The target was the addiction module antidote protein of the HigA family, from Enterobacterales.

Target sequence: MTKHNPPHAGEIIADIMEDLDIGIRELARALAVAPSSASHMVAGLTSITPEMAIKLSAVLGSTPAMWLRIQAAYDLDRAEKAVDLSVLNSRYKPEPL

Starting antibody Fv, numbered sequentially along each chain: VH: EVQLVESGGGLVQPGGSLRLSCAASGYTFDSLFLNWVRQAPGKGLEWVGWIGTGSGRPTYAADFKRRFTFSLDTSKSTAYLQMNSLRAEDTAVYYCAKFLRESPDEPQYKIVWGQGTLVTVSS VL: DIQLTQSPSSLSASVGDRVTITCSASQDIYADLNWYQQKPGKAPKVLIYFASNLASGVPSRFSGSGSGTDFTLTISSLQPEDFATYYCQQVLELRRTFGQGTKVEIK

Modelled complex:
């Protein structure tokens, strides 16, 4: 089963910014962060921290858990493409139900 | 290992249309933004816009918003630039480019550029 | 839009020369500026990202400095392969912009 690419949170934030017609400086002001920090986040160069997830929820909506889940889905997708499971030892794994 | 290859350039008459392709290989099509940049002969680099490869949502430079459309075919790892109502000043080499991180660690940022595809608009 | 003005527009230099190129932004862009090198018939190549970070595989004779509105690219000892056109790009605002370019030619 082929899945779509999970977006980085920055792509979602960029979409909201376009819809609201705001730039990086307005977003940074609303989040109380430096403009370059907001720019790096929106460009996908930095991960969403719990602190940032709380700020994003307060400023743009949704929930902190949702913002963190978006980040986790993105990170998991990339990790699944890089991790080699065949070299792992699963002797501690419980039997399937 | 990440590669971008543009195609679809050629000779077209003023007022015509052309669709460019940017084919990606490797993980990078699954992430972030894919940029379009053009360069007229003997001139500098000009940002045309970008598209979020996860969301499919485009952002255009103001001059291109009405005539150019970005799209994706994620099943083919390919981005498209549809150009309409072409003018002589649209003659340029068109590049796609992507900024990416090879690992979650701090040292390894890359910017990957395609080789470019030439669009010539002349009567 | 954020405008970037490079200076000079072109220069002539000899192998071994120290070369400096400046980029001035119309508003504060902090350190969010990249430098690119482009040779004729080829795609651009990143040299410096975020004002001062040397990209992987770029020789250490290249360096970047500055913040705010004024930025400098320096080549400490020009080599034959460094004759090219150099561009700055602001990466603060989503709608990116490039400087007009600086051509470095052999004297």
């Amino acid at each position: 089963m082929t899945k779509h690419n999970p977006p980085h949170a920055g792509e979602i934030i960029a979409d909201i910014m376009e819809d609201l017609d705001i730039g990086i400086r307005e977003l940074a002001r609303a989040l109380a962060v430096a403009p370059s920090s907001a720019s790096h986040m929106v460009a996908g160069l930095t991960s969403i921290t719990p602190e940032m997830a709380i700020k994003l929820s307060a400023v743009l909506g949704s929930t902190p858990a949702m913002w963190l889940r978006i980040q986790a889905a993105y990170d998991l997708d990339r990790a699944e493409k890089a991790v080699d499971l065949s070299v792992l030892n699963s002797r501690y794994k419980p039997e399937p139900l | 290992e990440v590669q971008l290859v543009e195609s679809g350039g050629g000779l077209v008459q003023p007022g015509g249309s052309l669709r460019l392709s940017c084919a990606a290989s490797g993980y990078t099509f699954d992430s972030l933004f894919l940029n379009w940049v053009r360069q007229a002969p003997g001139k500098g680099l000009e940002w045309v816009g970008w598209i979020g490869t996860g969301s499919g949502r485009p952002t255009y430079a103001a001059d291109f918003k009405r005539r150019f459309t970005f799209s994706l075919d994620t099943s083919k790892s390919t981005a498209y630039l549809q150009m309409n109502s072409l003018r002589a000043e649209d003659t340029a080499v068109y590049y796609c480019a992507k900024f990416l991180r090879e690992s979650p660690d701090e040292p390894q940022y890359k910017i990957v550029w395609g080789q470019g595809t030439l669009v010539t608009v002349s009567s | 839009d954020i405008q970037l003005t490079q200076s000079p527009s072109s220069l002539s230099a000899s192998v071994g020369d120290r070369v400096t190129i400046t980029c001035s932004a119309s508003q504060d862009i902090y350190a969010d500026l990249n430098w690119y090198q482009q040779k004729p018939g080829k795609a651009p190549k990143v040299l410096i990202y975020f004002a001062s970070n040397l990209a992987s595989g770029v020789p250490s004779r290249f360096s970047g400095s500055g913040s705010g509105t004024d930025f400098t690219l320096t080549i400490s000892s020009l080599q034959p392969e460094d004759f090219a056109t150099y561009y700055c790009q602001q990466v603060l605002e989503l709608r990116r912009t490039f400087g007009q370019g600086t051509k470095v030619e052999i004297k």

Nothing was measured in an assay; all structures and effects on binding were a model's predictions.

The first step combined H:F33L, L:Y30F and L:D32Y (H: and L: mark the binder's heavy and light chains; target residues have no prefix). Following these swaps, the target was predicted to be bound far worse than by the starting design. H:F33 had rested against E11, A14 and A43, L:Y30 had covered P35 and S36, and L:D32 had hydrogen-bonded to H40. The variant could not be placed reliably, and no single swap could be blamed. The starting design remained the current lead.

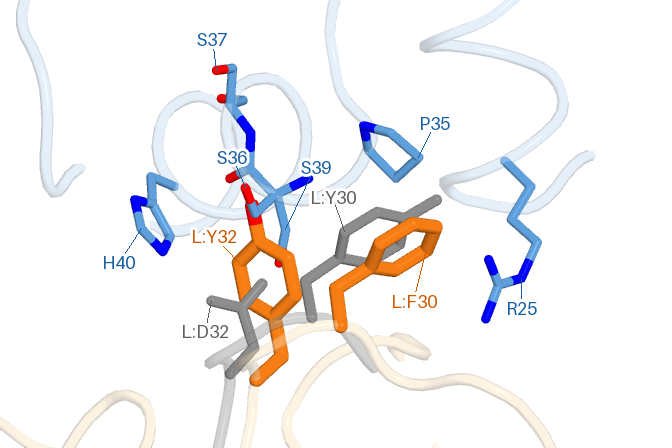
L:D32Y and L:Y30F laid onto the earlier pose near P35, S36 and H40, with old side chains gray, new ones orange and target residues blue. Each close-up shows one of several predicted models, with close polar atoms joined by dashes; a bond that most other predictions lack is treated as absent in the text.

Step 2 tried H:F33M alone. Per the model, it probably lowered affinity sharply, and no dependable pose emerged. Methionine is hydrophobic but flexible, which suggested that the patch formed by E11, A14 and A43 needed the broad, rigid face of a ring.

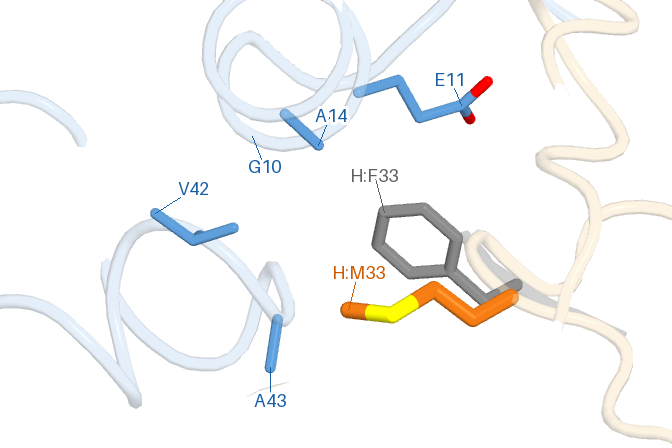
H:F33M beside E11, A14, V42 and A43.

Step 3 paired H:S103G with L:Y30L, which in the prediction left the binder holding the target less tightly. The leucine still lay against P35 and S36, while the glycine gave up the serine's faint contact with R78. Hydrogen bonds from H:Y109 to the L45 backbone and from L:Q27 to R25 disappeared. Those losses may have explained the decline, but could not be assigned to either swap.

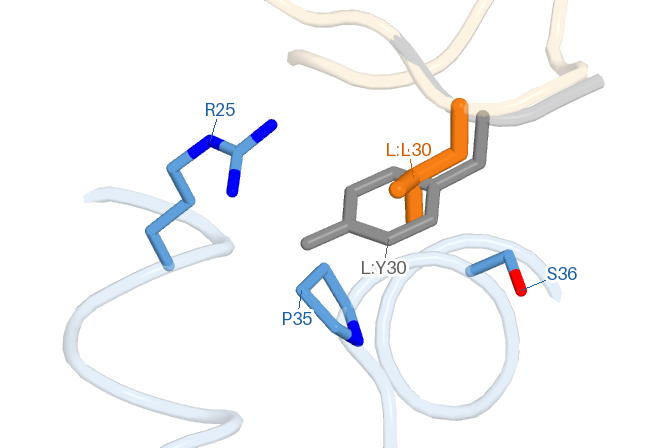
L:Y30L beside R25, P35 and S36.

Step 4 made H:P58G in CDR-H2. Following this swap, the target was expected to be bound better than by the current lead. Neither residue kept contact with the target, but salt bridges appeared from H:D30 to R78 and from H:K65 to E18, along with a hydrogen bond from H:S55 to D15. Freeing the backbone from proline may have let the binder settle differently. The swap was carried forward.

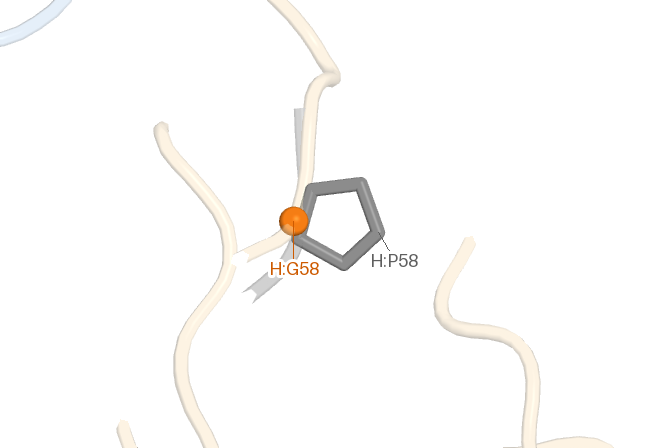
H:P58G, with no target residue near enough to draw.

Step 5 introduced H:E102I in CDR-H3. According to the model, it probably cut affinity greatly. The glutamate had no lasting partner on the target, and the variant had no trustworthy pose, so the contacts did not explain the result.

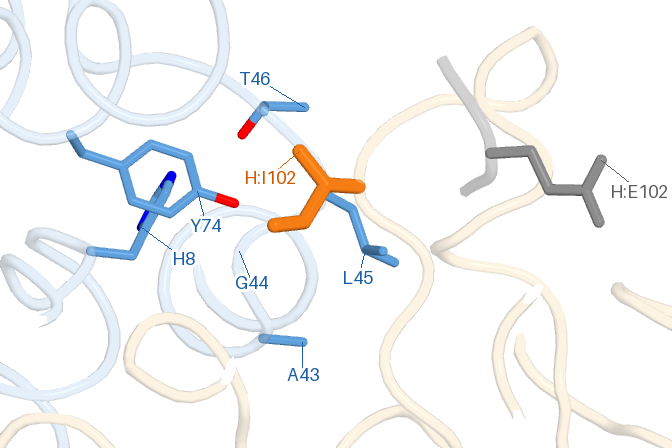
H:E102I laid onto the earlier pose near H8, G44, L45 and Y74.

Step 6, L:D32P in CDR-L1, left the binder with a far weaker predicted grip. In the current lead, this aspartate hydrogen-bonded to both S36 and H40. The variant's placement was uncertain, but a proline side chain can make neither bond and might also have distorted the loop.

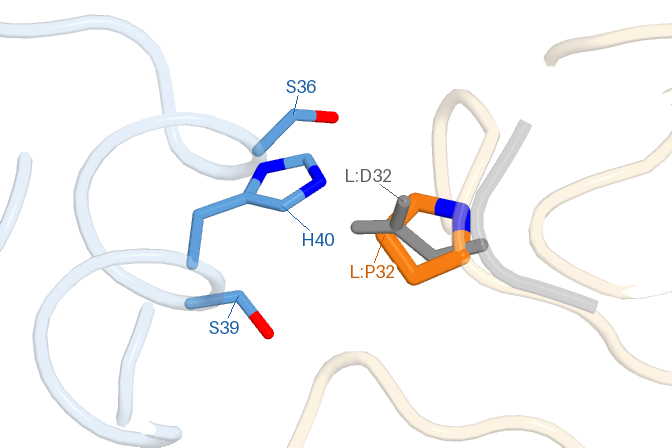
L:D32P beside S36, S39 and H40.

Step 7 tried L:D32Q at the same position. After this swap, the target was computed to be bound far worse than by the current lead. Glutamine kept the hydrogen bond to H40 but only leaned on S36, and the heavy chain lost polar links from H:L32 to E11, H:S55 to D15 and H:K65 to E18. Hydrogen bonding alone seemed insufficient here; aspartate's short reach, its charge or both probably mattered.

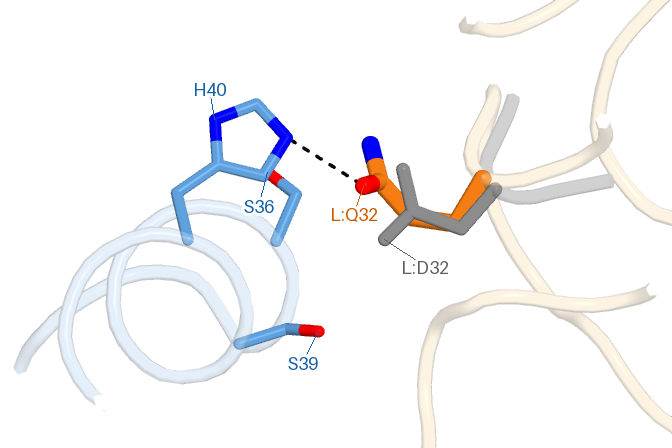
L:D32Q beside S36, S39 and H40.

Step 8 made L:F50S in CDR-L2. Per the model, affinity probably fell steeply. The ring had lain against H40 and L45, and without it no convincing pose was found. Serine was presumably too small and polar to cover that surface.

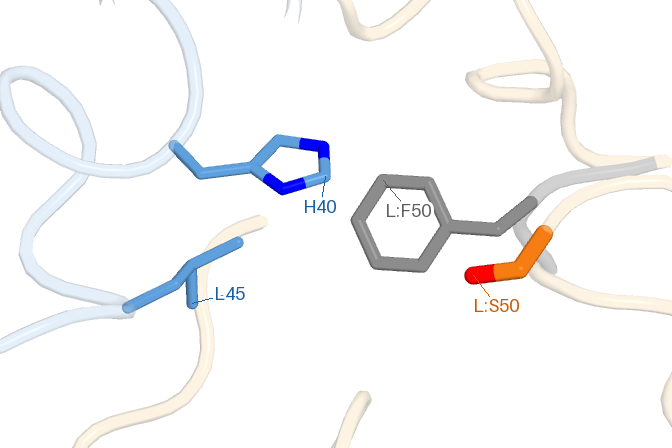
L:F50S laid onto the earlier pose near H40 and L45.

Step 9 combined H:S31P and L:Y30D, leaving the modelled binding about as tight as before. The proline gave up the serine's hydrogen bond to the P6 backbone and its contacts with P7 and Y74. The aspartate stayed against P35 and S36 and added a hydrogen bond to the S36 backbone. Elsewhere, new contacts with V42 and L45 may have offset the loss of the R78 salt bridge and of some contacts with E11. The current lead was unchanged.

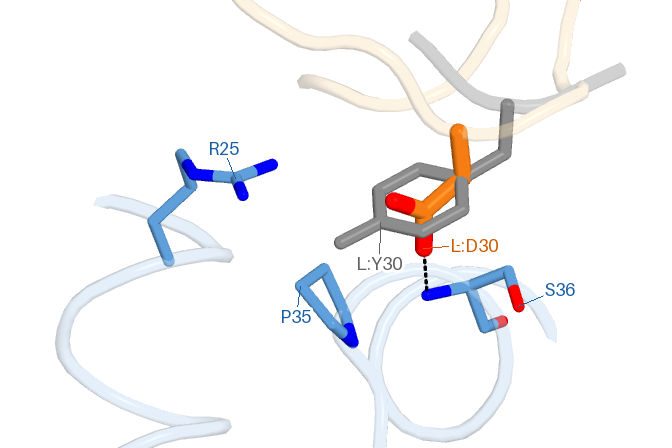
L:Y30D beside R25, P35 and S36.

Step 10 brought together H:S31P, H:L32N and H:R101P. Following these swaps, the target was predicted to be bound better than by the current lead. In CDR-H1, both new residues only grazed the target, whereas H:L32 had pressed against H8 and G44 and bonded to E11 through its backbone. In CDR-H3, position 101 traded a backbone hydrogen bond to R78 for nonpolar contact with L45, and H:E102 formed a salt bridge with R78. Removing a positive charge near R78 plausibly helped, though no swap was isolated. All three were carried forward.

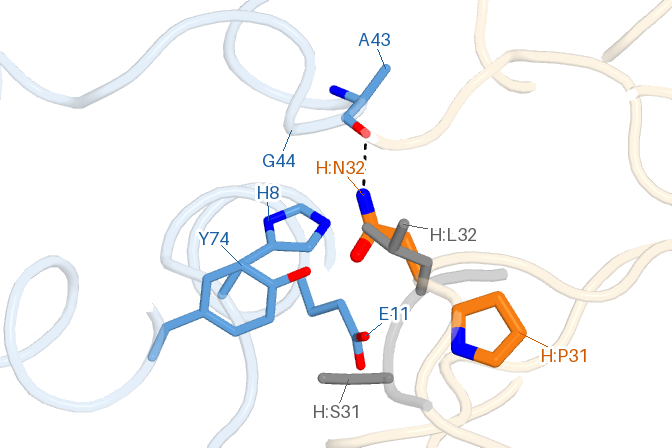
H:S31P and H:L32N near H8, E11, G44 and Y74, with the old binder laid onto the new pose.

Step 11 combined H:D30Q, H:G52D and L:D32S. By the model's estimate, they probably lowered affinity greatly, and the pose became unreliable. H:D30 had just brushed N5 and K81, H:G52 had brushed E11, and L:D32 had hydrogen-bonded to H40. Placing an acid near E11 and removing the light-chain aspartate were both plausible causes.

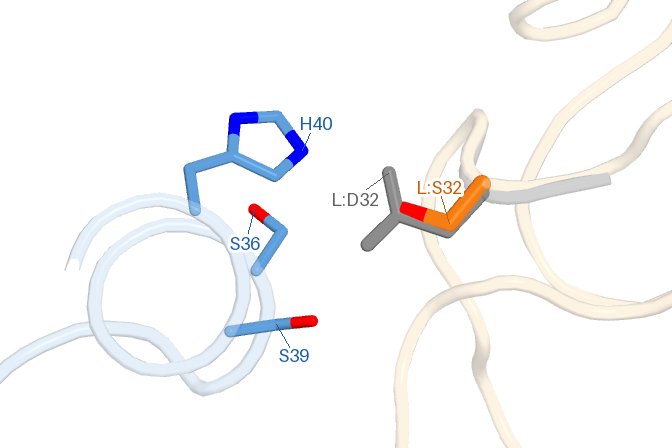
L:D32S laid onto the earlier pose near S36, S39 and H40.

Step 12 paired H:S55T in CDR-H2 with L:R95P in CDR-L3, leaving the binder with a tighter predicted hold. The serine had bonded to E11 through both backbone and side chain. Threonine kept the backbone bond, hydrogen-bonded to D15 and nestled against P7 and E11, perhaps helped by its extra methyl group. Neither L:R95 nor L:P95 stayed in touch with the target, though an effect on loop shape remained possible. R78 exchanged its salt bridge with H:E102 for a hydrogen bond with H:S103. Both swaps joined the current lead.

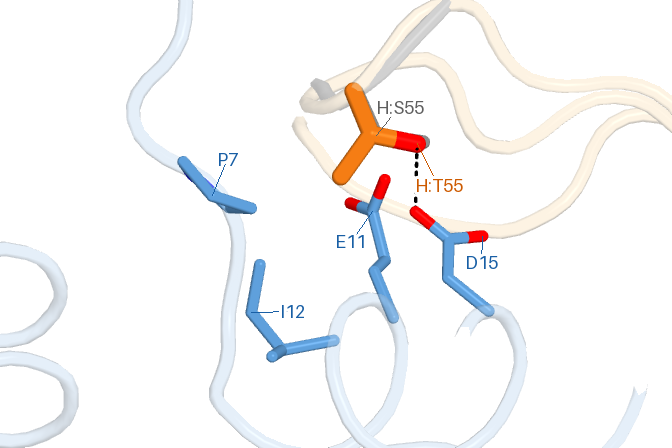
H:S55T beside P7, E11, I12 and D15.

Step 13 made H:T53I and H:F99Q. Per the model, they probably did little to affinity. Heavy-chain position 53 bonded to E11 through its backbone, which isoleucine did too. H:Q99 reached L45, where the phenylalanine had no persistent contact, but the bond from H:S103 to R78 was lost. Gains and losses appeared to cancel, and neither swap was kept.

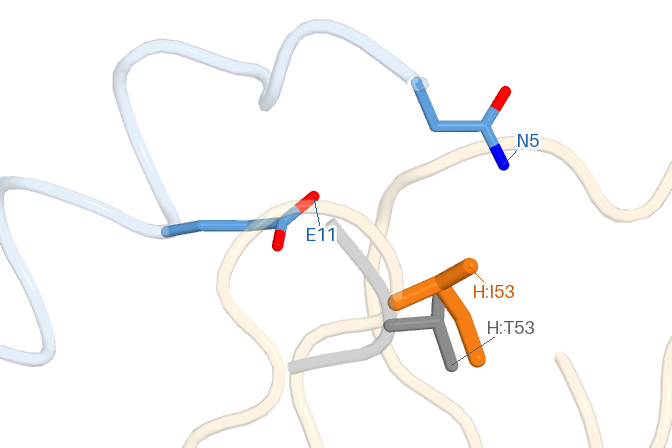
H:T53I beside N5 and E11.

Step 14 tested L:Y30D alone, which left the binder holding the target about as tightly in the model. Aspartate lost the tyrosine's contact with P35 but stayed against S36 and hydrogen-bonded to it. A polar bond could apparently stand in for the ring here. The current lead was retained.

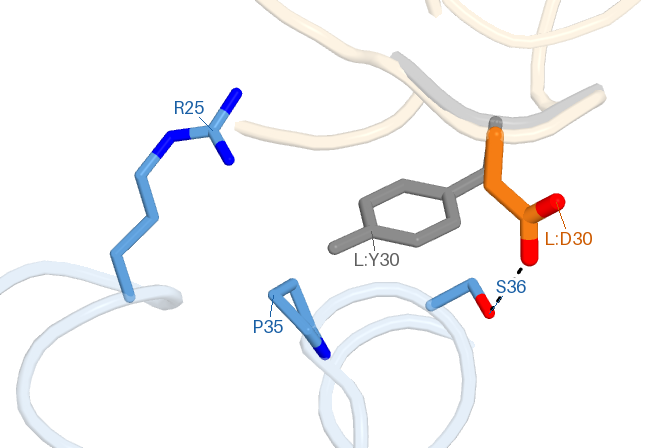
L:Y30D near R25, P35 and S36.

Step 15 combined H:F29A, H:N32D and H:T53I. Following these swaps, the target was expected to be bound worse than by the current lead. The alanine exchanged a glancing contact with N5 for one with R78, and the isoleucine preserved the backbone bond to E11. H:D32 sat against E11 and Y74, bringing two negative charges together where asparagine had been neutral. That repulsion was a likely cause, though it was not tested separately.

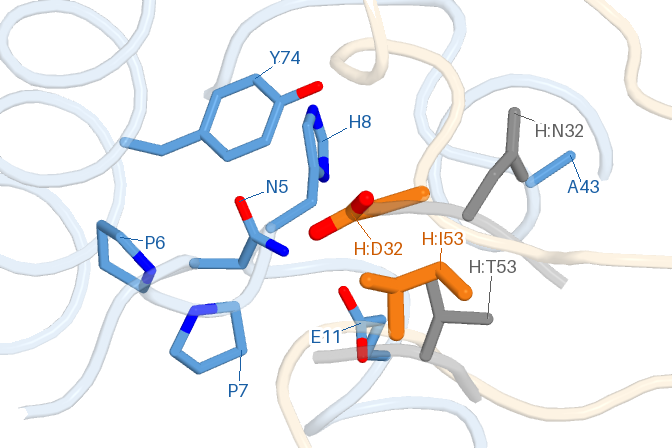
H:N32D and H:T53I near N5, H8, E11 and Y74.

The best design overall came from step 12 and carried H:S31P, H:L32N, H:S55T, H:P58G, H:R101P and L:R95P. It was predicted to bind far better than the starting design, with a confidently modelled interface.

Final sequence: VH: EVQLVESGGGLVQPGGSLRLSCAASGYTFDPNFLNWVRQAPGKGLEWVGWIGTGTGRGTYAADFKRRFTFSLDTSKSTAYLQMNSLRAEDTAVYYCAKFLPESPDEPQYKIVWGQGTLVTVSS VL: DIQLTQSPSSLSASVGDRVTITCSASQDIYADLNWYQQKPGKAPKVLIYFASNLASGVPSRFSGSGSGTDFTLTISSLQPEDFATYYCQQVLELPRTFGQGTKVEIK

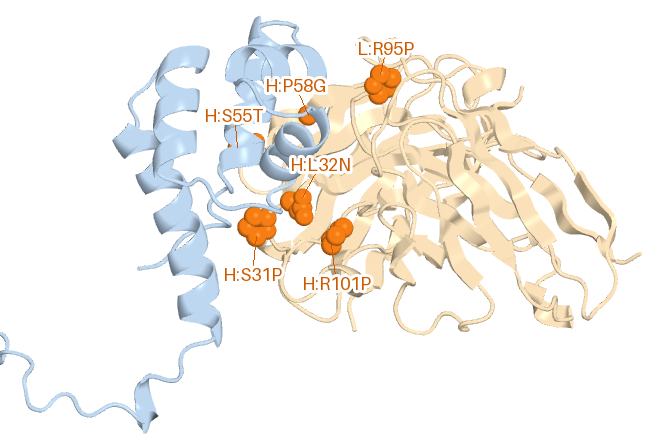
The whole final complex, with the target pale blue, the binder pale orange and side chains that differ from the start as orange spheres.

The predictions favored keeping aromatic rings at H:F33, against H8, E11, A14 and V42, and at L:F50, against H40 and L45, together with the short, acidic L:D32 facing H40. Every single swap at these positions greatly weakened predicted binding. Around them, the backbone of H:T53 to H:T55 held E11, H:T55 bonded to D15, and H:R57 paired with D19. On the light chain, L:Q27, L:D28 and L:E93 engaged R25, while the backbones of L:V91 and L:L92 bonded to S39.

The model also favored glycine at H:58 and, within combined swaps, threonine at H:55 and proline at H:101 against L45. L:30 accepted either tyrosine or aspartate. The predictions argued against isoleucine in place of H:E102 and, more tentatively, against acidic side chains at H:32 or H:52, close to the target's E11.